User: A tyrosine on a helix, with acidic and hydrophobic neighbours, marks the site where a nanobody meets my target, a carrier domain-containing protein from Streptomyces.

The target sequence is: MCEGSPDLFDKGRPAVVGSSRESGAEAEGTSRVAAPHVSTESASSADRVVDVVLSVVAEVTGAGPHRLTDNFYEFGGTSLDAIRICLRVGRELGLDVTPETLLDSDDLGAFASAVASAMDAAVDAR

The starting nanobody is: EVQLVESGGGLVQAGGSLRLSCAASGRTSGIRFMGWFRQAPGKERTFVARITWKKGTTYYADSVKGRFTISRDNAKNTVYLQMNSLKPEDTAIYYCAAMAFTEDGILTDYWGQGTQVTVSS

A model of the two together, with the target as the first chain:
Amino acid sequence: MCEGSPDLFDKGRPAVVGSSRESGAEAEGTSRVAAPHVSTESASSADRVVDVVLSVVAEVTGAGPHRLTDNFYEFGGTSLDAIRICLRVGRELGLDVTPETLLDSDDLGAFASAVASAMDAAVDAR
Amino acid sequence: EVQLVESGGGLVQAGGSLRLSCAASGRTSGIRFMGWFRQAPGKERTFVARITWKKGTTYYADSVKGRFTISRDNAKNTVYLQMNSLKPEDTAIYYCAAMAFTEDGILTDYWGQGTQVTVSS
Repeated sequence: MCEGSPDLFDKGRPAVVGSSRESGAEAEGTSRVAAPHVSTESASSADRVVDVVLSVVAEVTGAGPHRLTDNFYEFGGTSLDAIRICLRVGRELGLDVTPETLLDSDDLGAFASAVASAMDAAVDAR
Repeated sequence: EVQLVESGGGLVQAGGSLRLSCAASGRTSGIRFMGWFRQAPGKERTFVARITWKKGTTYYADSVKGRFTISRDNAKNTVYLQMNSLKPEDTAIYYCAAMAFTEDGILTDYWGQGTQVTVSS
């Protein structure tokens, strides 16, 4: 039961998300870390965005693993899938990701690049 | 509201060709993609081809690459699917689809009624 909210026309995915929330664990590299320097910092935000995008798409579509050259619409994706992908990616990365961003992207790599650019812009606006 | 009307289906021998048309009407300014899906007897609906509304970028399922071509006539708000080198496994109901934003900004799918394509061996 998960989510699925008010959309009864979507396939009832086996939503295992019952009670757990997604704890964004992607950035907590070490367990208790306060490590002052992580050796992957130079590309970490773009790499993290790619990882989040691929993970979310696999979860929403129930298929995978995907490649950055894969196209959202070749999976038979619906408008609800697009909305779910964008909401979850945005939640995991702490920014507002709209379905327009996914739909204007020719593949998952372009989507990840657009999200990474939006994330960098949000940091610069602080 | 977008309304989609397909035409062009029919019976054809293997190796033959058909051209499907899908005319969009209503509030077409919100359309971001149009395309074609198909459903073979006893199977789930699968993606065939789509075209983006502004740039005209095309995407195809692997099973139809090289044989099918999607195109758009901007003046008529119509997309076409030219199907060449047809095989019996292309037999299906072909649905036109559009994905569009409503005036309130809600992303929505629209579907036509479907047109039957039957490829005899």

Reply: That tyrosine is the target's Y73. All structures and binding outcomes here are computed, not measured. Each candidate is made from, and compared with, the best design so far, the incumbent.

User: The binder's R50, in CDR2, rests against target Y73. What is the predicted binding consequence of R50K?

Reply: Decline. The candidate has no reliable pose, so its contacts are unknown. Lysine keeps the positive charge, which suggests that arginine's reach or flat guanidinium group also matters.

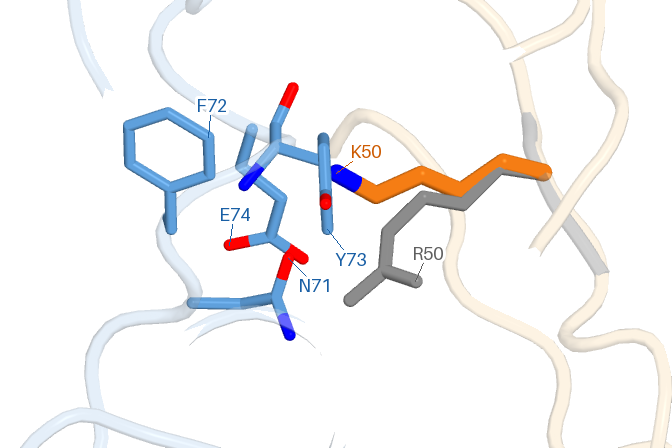
R50K is overlaid on the earlier pose, with the old side chain gray, the new one orange and target N71, F72, Y73 and E74 blue. In every panel, a dashed line is a polar contact in that particular model; only those that persist from model to model count as bonds in the text.

User: Tell me if R50Y, which swaps that same arginine beside target Y73 for a ring, compromises binding.

Reply: Yes, predicted binding is compromised. Again no dependable pose emerges. Aromatic rings can stack, but a flat surface alone seems no substitute for arginine.

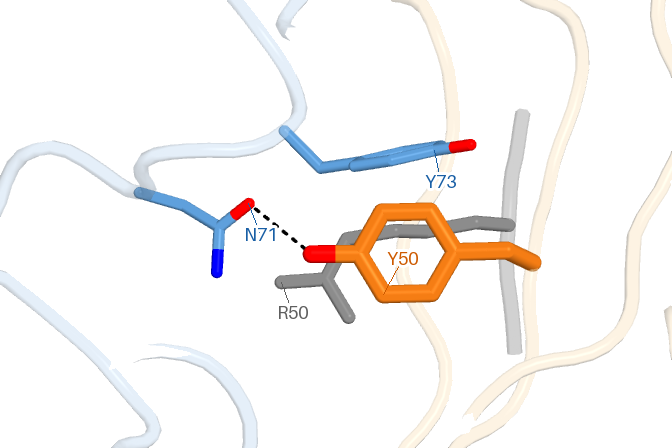
R50Y is shown with target N71 and Y73.

User: In CDR3, binder D109 touches target T78 and S79, hydrogen bonding to the serine's backbone and side chain. How would binding shift with D109Y?

Reply: It would likely weaken, so the starting design stays. The candidate's placement is uncertain, but a bulky tyrosine probably cannot reproduce the hydrogen bonds that a compact carboxylate accepts.

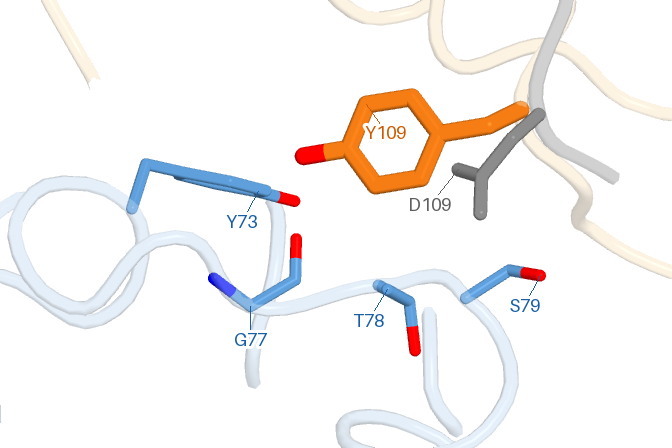
D109Y is overlaid on the earlier pose beside target Y73, G77, T78 and S79.

User: Binder Y59, in CDR2, lies against target N71. How does Y59L fare against the incumbent?

Reply: It fares far better in the prediction and becomes the incumbent. The pose shifts, and L59 touches target N71, Y73 and D106. Binder R50 gains hydrogen bonds to target Y73 and the L103 backbone, plus a salt bridge to D106, while binder R32 loses its bridge to target D104. The smaller leucine probably lets CDR2 settle where the arginine can use its polar groups.

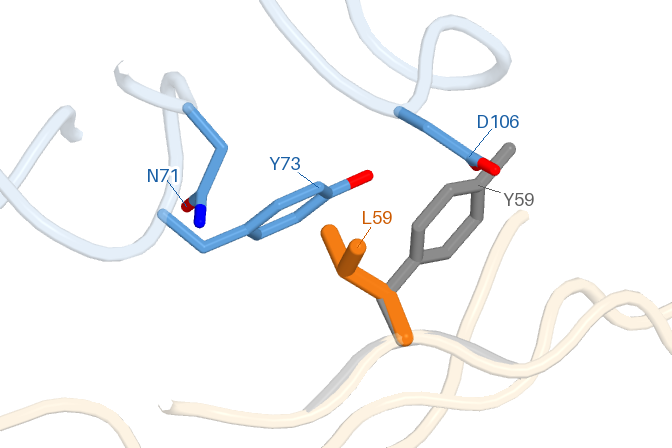
Y59L appears with target N71, Y73 and D106, the old binder overlaid on the new pose.

User: Binder R50 now holds that network, while T57, also in CDR2, only grazes target D106. Is R50I+T57I an improvement or a regression?

Reply: A large predicted regression, with no trustworthy pose. Isoleucine cannot supply arginine's hydrogen bonds or charge, a plausible cause, though this candidate cannot separate the two edits.

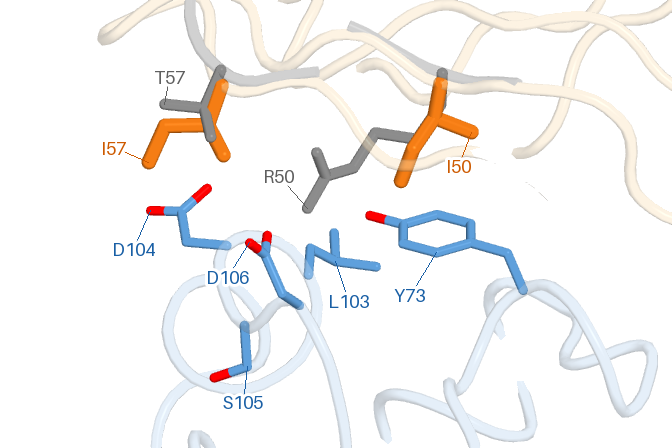
R50I+T57I is overlaid on the earlier pose near target Y73, L103, D104, S105 and D106.

User: In CDR1, binder R32 forms a salt bridge with target E100. Describe the expected effect of R32F.

Reply: Decline. In a shifted pose, F32 lies against target E100, L103 and D104, and binder L107 trades target L103 for I83. In this incumbent, the new packing apparently does not repay the lost salt bridge and the rearrangement.

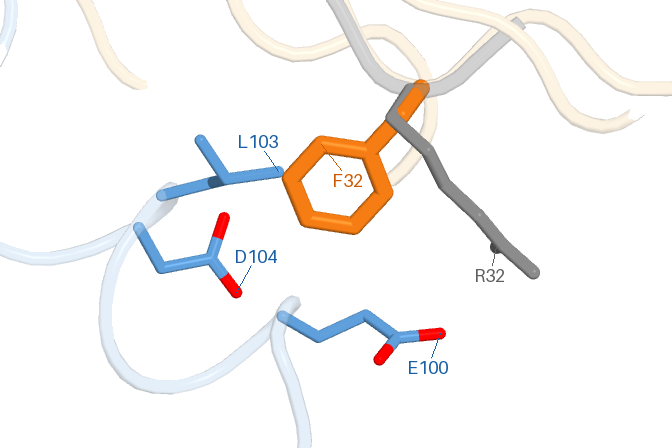
R32F appears with target E100, L103 and D104, the old binder overlaid on the new pose.

User: Binder R50 bonds to target Y73, L103 and D106. Does R50A, on its own, compromise binding?

Reply: Yes, severely, according to the prediction. No convincing pose is found. Alanine removes both reach and polar bonding, and together with the lysine and tyrosine results this points to a specific need for arginine.

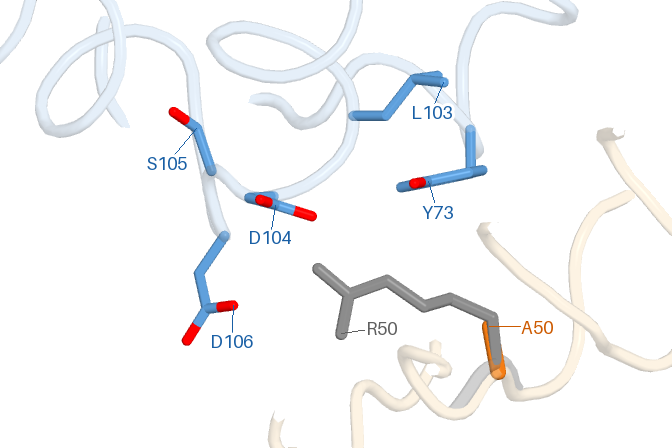
R50A is overlaid on the earlier pose near target Y73, L103, D104, S105 and D106.

User: Binder M99, in CDR3, nestles among target F72, T78, S79 and L103. How would binding shift with M99L?

Reply: It would likely weaken sharply. The candidate cannot be placed with confidence. Both side chains are hydrophobic, so shape is the probable issue: slender, flexible methionine may fit where branched leucine cannot.

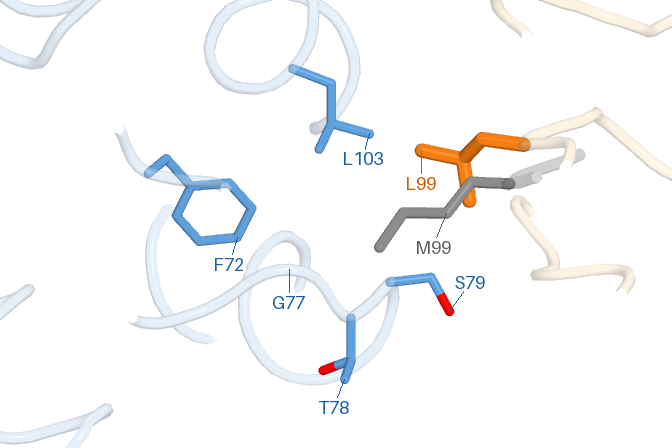
M99L is shown with target F72, G77, T78, S79 and L103.

User: Binder W53, in CDR2, makes no lasting contact with the target. How does W53L fare?

Reply: It is predicted to fare worse. L53 has no consistent contact either, and binder L107 picks up target I83. The contacts do not explain this result.

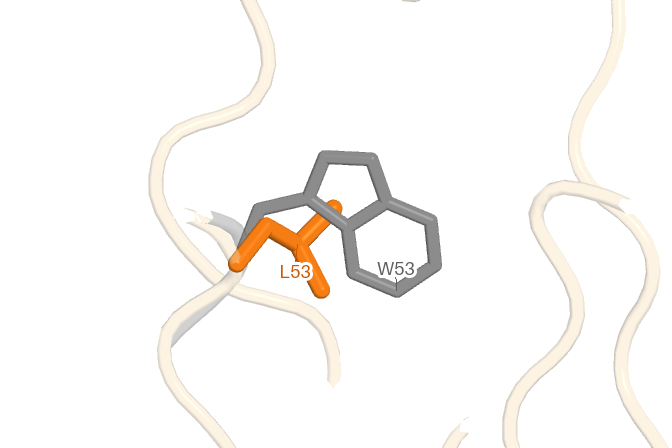
W53L is shown with no target residue near enough to draw.

User: Binder L59 touches target N71, Y73 and D106. Is L59P an improvement or a regression?

Reply: A large regression in modelled binding. The pose moves, and P59 only brushes target N71 and D106. Binder R50 loses its hydrogen bond to target Y73 and its bridge to D106, although binder R32 regains target D104. Shrinking this position is evidently not enough: proline offers less reach and may distort the strand.

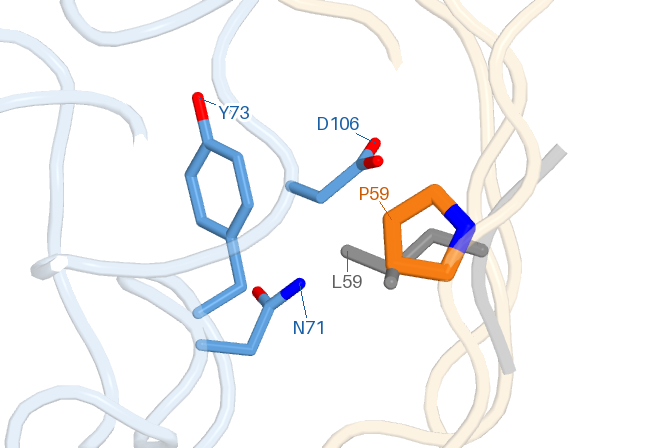
L59P is shown with target N71, Y73 and D106.

User: Binder F33, in CDR1, leans on target Y73. Give me a verdict on the predicted consequence of F33S.

Reply: Decline. S33 still touches Y73, but the pose shifts. Binder F47, in the framework, loses target Y73 and E74, and binder R50 trades its hydrogen bond with target Y73 for one with the G77 backbone. New contacts from binder T52 to target Y73 and binder R32 to target D104 do not compensate. The phenyl ring probably helps orient the binder around the tyrosine.

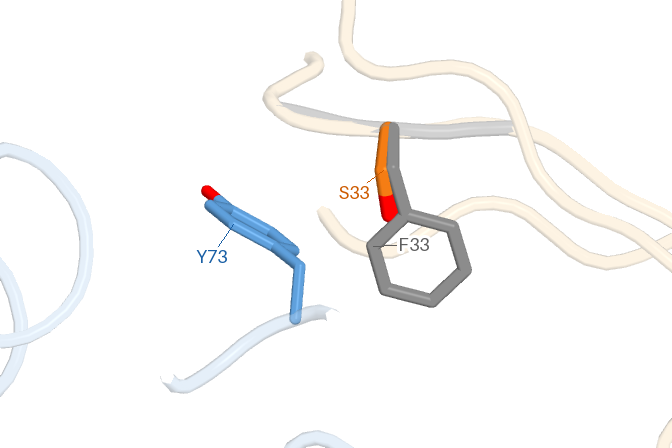
F33S appears with target Y73, the old binder overlaid on the new pose.

User: Binder R32 pairs with target E100. In CDR3, binder L107 touches target S79 and L103, and its backbone hydrogen bonds to that serine. Tell me if R32Q+L107W compromises binding.

Reply: Yes, computed binding suffers. Q32 hardly reaches target E100, while W107 spreads across target S79, I83, P99, E100 and L103. As the pose shifts, binder F33 leaves target Y73 for D104, binder M99 loses target S79, and binder D62 gains a backbone hydrogen bond to target E74 but brings like charges together. Either the lost salt bridge or displacement by tryptophan could be responsible.

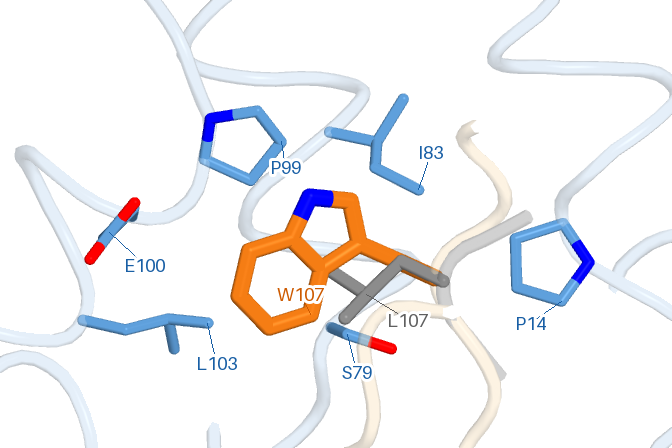
L107W appears with target residues including S79, I83, P99, E100 and L103, the old binder overlaid on the new pose.

User: The incumbent still carries only Y59L. Its T52, in CDR2, skims target L103 and D104, and its F101, in CDR3, rests on target E100. How would binding shift with T52I+F101Y?

Reply: It would probably strengthen, and both edits are carried forward. I52 sits against target D104, while Y101 keeps the contact with target E100 and adds a hydrogen bond. Binder K55 gains a salt bridge to target D104, and binder L107 reaches target P99. A hydroxyl suits a neighbouring carboxylate, and isoleucine offers more packing surface, but neither edit can be credited alone.

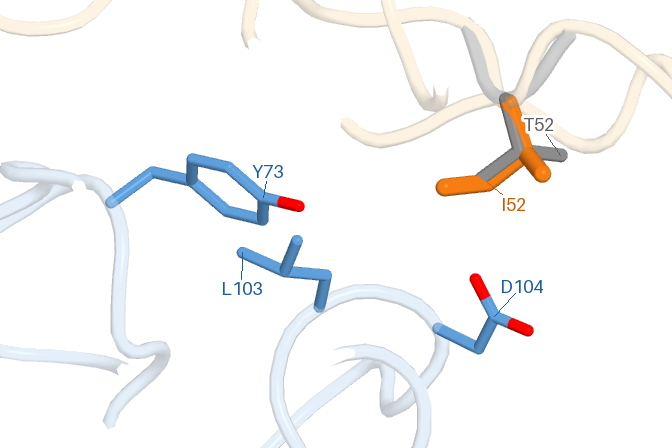
T52I appears with target Y73, L103 and D104, the old binder overlaid on the new pose.

User: In this incumbent, binder R32 lies against target E100 and forms a salt bridge with it. How does R32F fare here?

Reply: It fares better in the prediction and is kept. The pose shifts, and F32 covers target E100 and L103. Binder K55 now also presses against target D104, while binder R50 loses its bridge to target D106. The same edit lost earlier, so context matters. Perhaps, with binder Y101 and K55 attending to the target's acids, position 32 can afford to trade charge for hydrophobic contact.

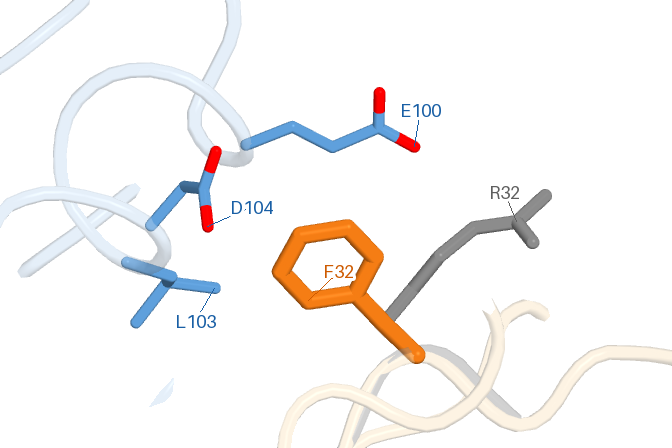
R32F is shown with target E100, L103 and D104, the old binder overlaid on the new pose.

User: Binder L59 now touches target Y73 and D106. Is L59Y, restoring the original residue, an improvement or a regression?

Reply: A predicted regression, so leucine stays. Y59 hydrogen bonds to target N71 and touches N71, Y73 and E74, but the pose moves. Binder F47 slips from target Y73 to G76. Binder R50 loses its hydrogen bonds to the target's Y73 side chain and L103 backbone, instead bonding to the Y73 backbone and touching G76. The larger ring seems to gain contacts at its neighbours' expense.

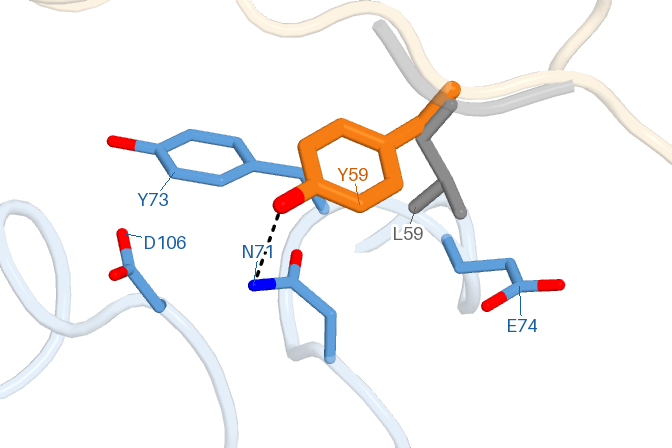
L59Y appears with target N71, Y73, E74 and D106, the old binder overlaid on the new pose.

User: Which design comes out best overall?

Reply: The one carrying R32F+T52I+Y59L+F101Y, which has a confidently modelled interface and is predicted to bind far better than the start.

Its sequence is: EVQLVESGGGLVQAGGSLRLSCAASGRTSGIFFMGWFRQAPGKERTFVARIIWKKGTTLYADSVKGRFTISRDNAKNTVYLQMNSLKPEDTAIYYCAAMAYTEDGILTDYWGQGTQVTVSS

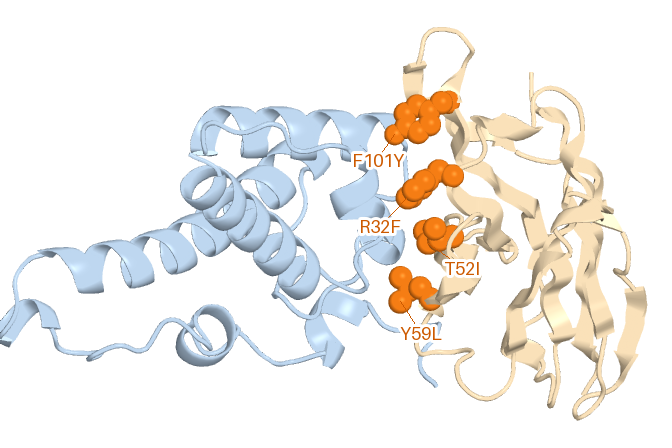
The whole final complex shows the target in pale blue and the binder in pale orange, with side chains that differ from the start as orange spheres.

User: What does this target want from a binder?

Reply: The predictions favor surrounding target Y73 with the binder's aromatic F33 and F47, a leucine at 59, and an arginine at 50 that hydrogen bonds to the tyrosine and the target's L103 backbone. That arginine's salt bridge appears dispensable.

Around target T78 and S79, they favor the binder's flexible M99, the backbone hydrogen bond from L107 and the small carboxylate of D109. Target E100 and D104 suit polar partners such as binder Y101 and K55, and phenylalanine at binder position 32 is favored only in the candidate already carrying T52I+F101Y.

They disfavor replacing binder R50, branching at 99, a bulky ring at 109, serine at 33, tyrosine or proline at 59, and leucine at 53, even though that position has no stable contact. Extra contacts tend not to pay when they disturb the arrangement around target Y73.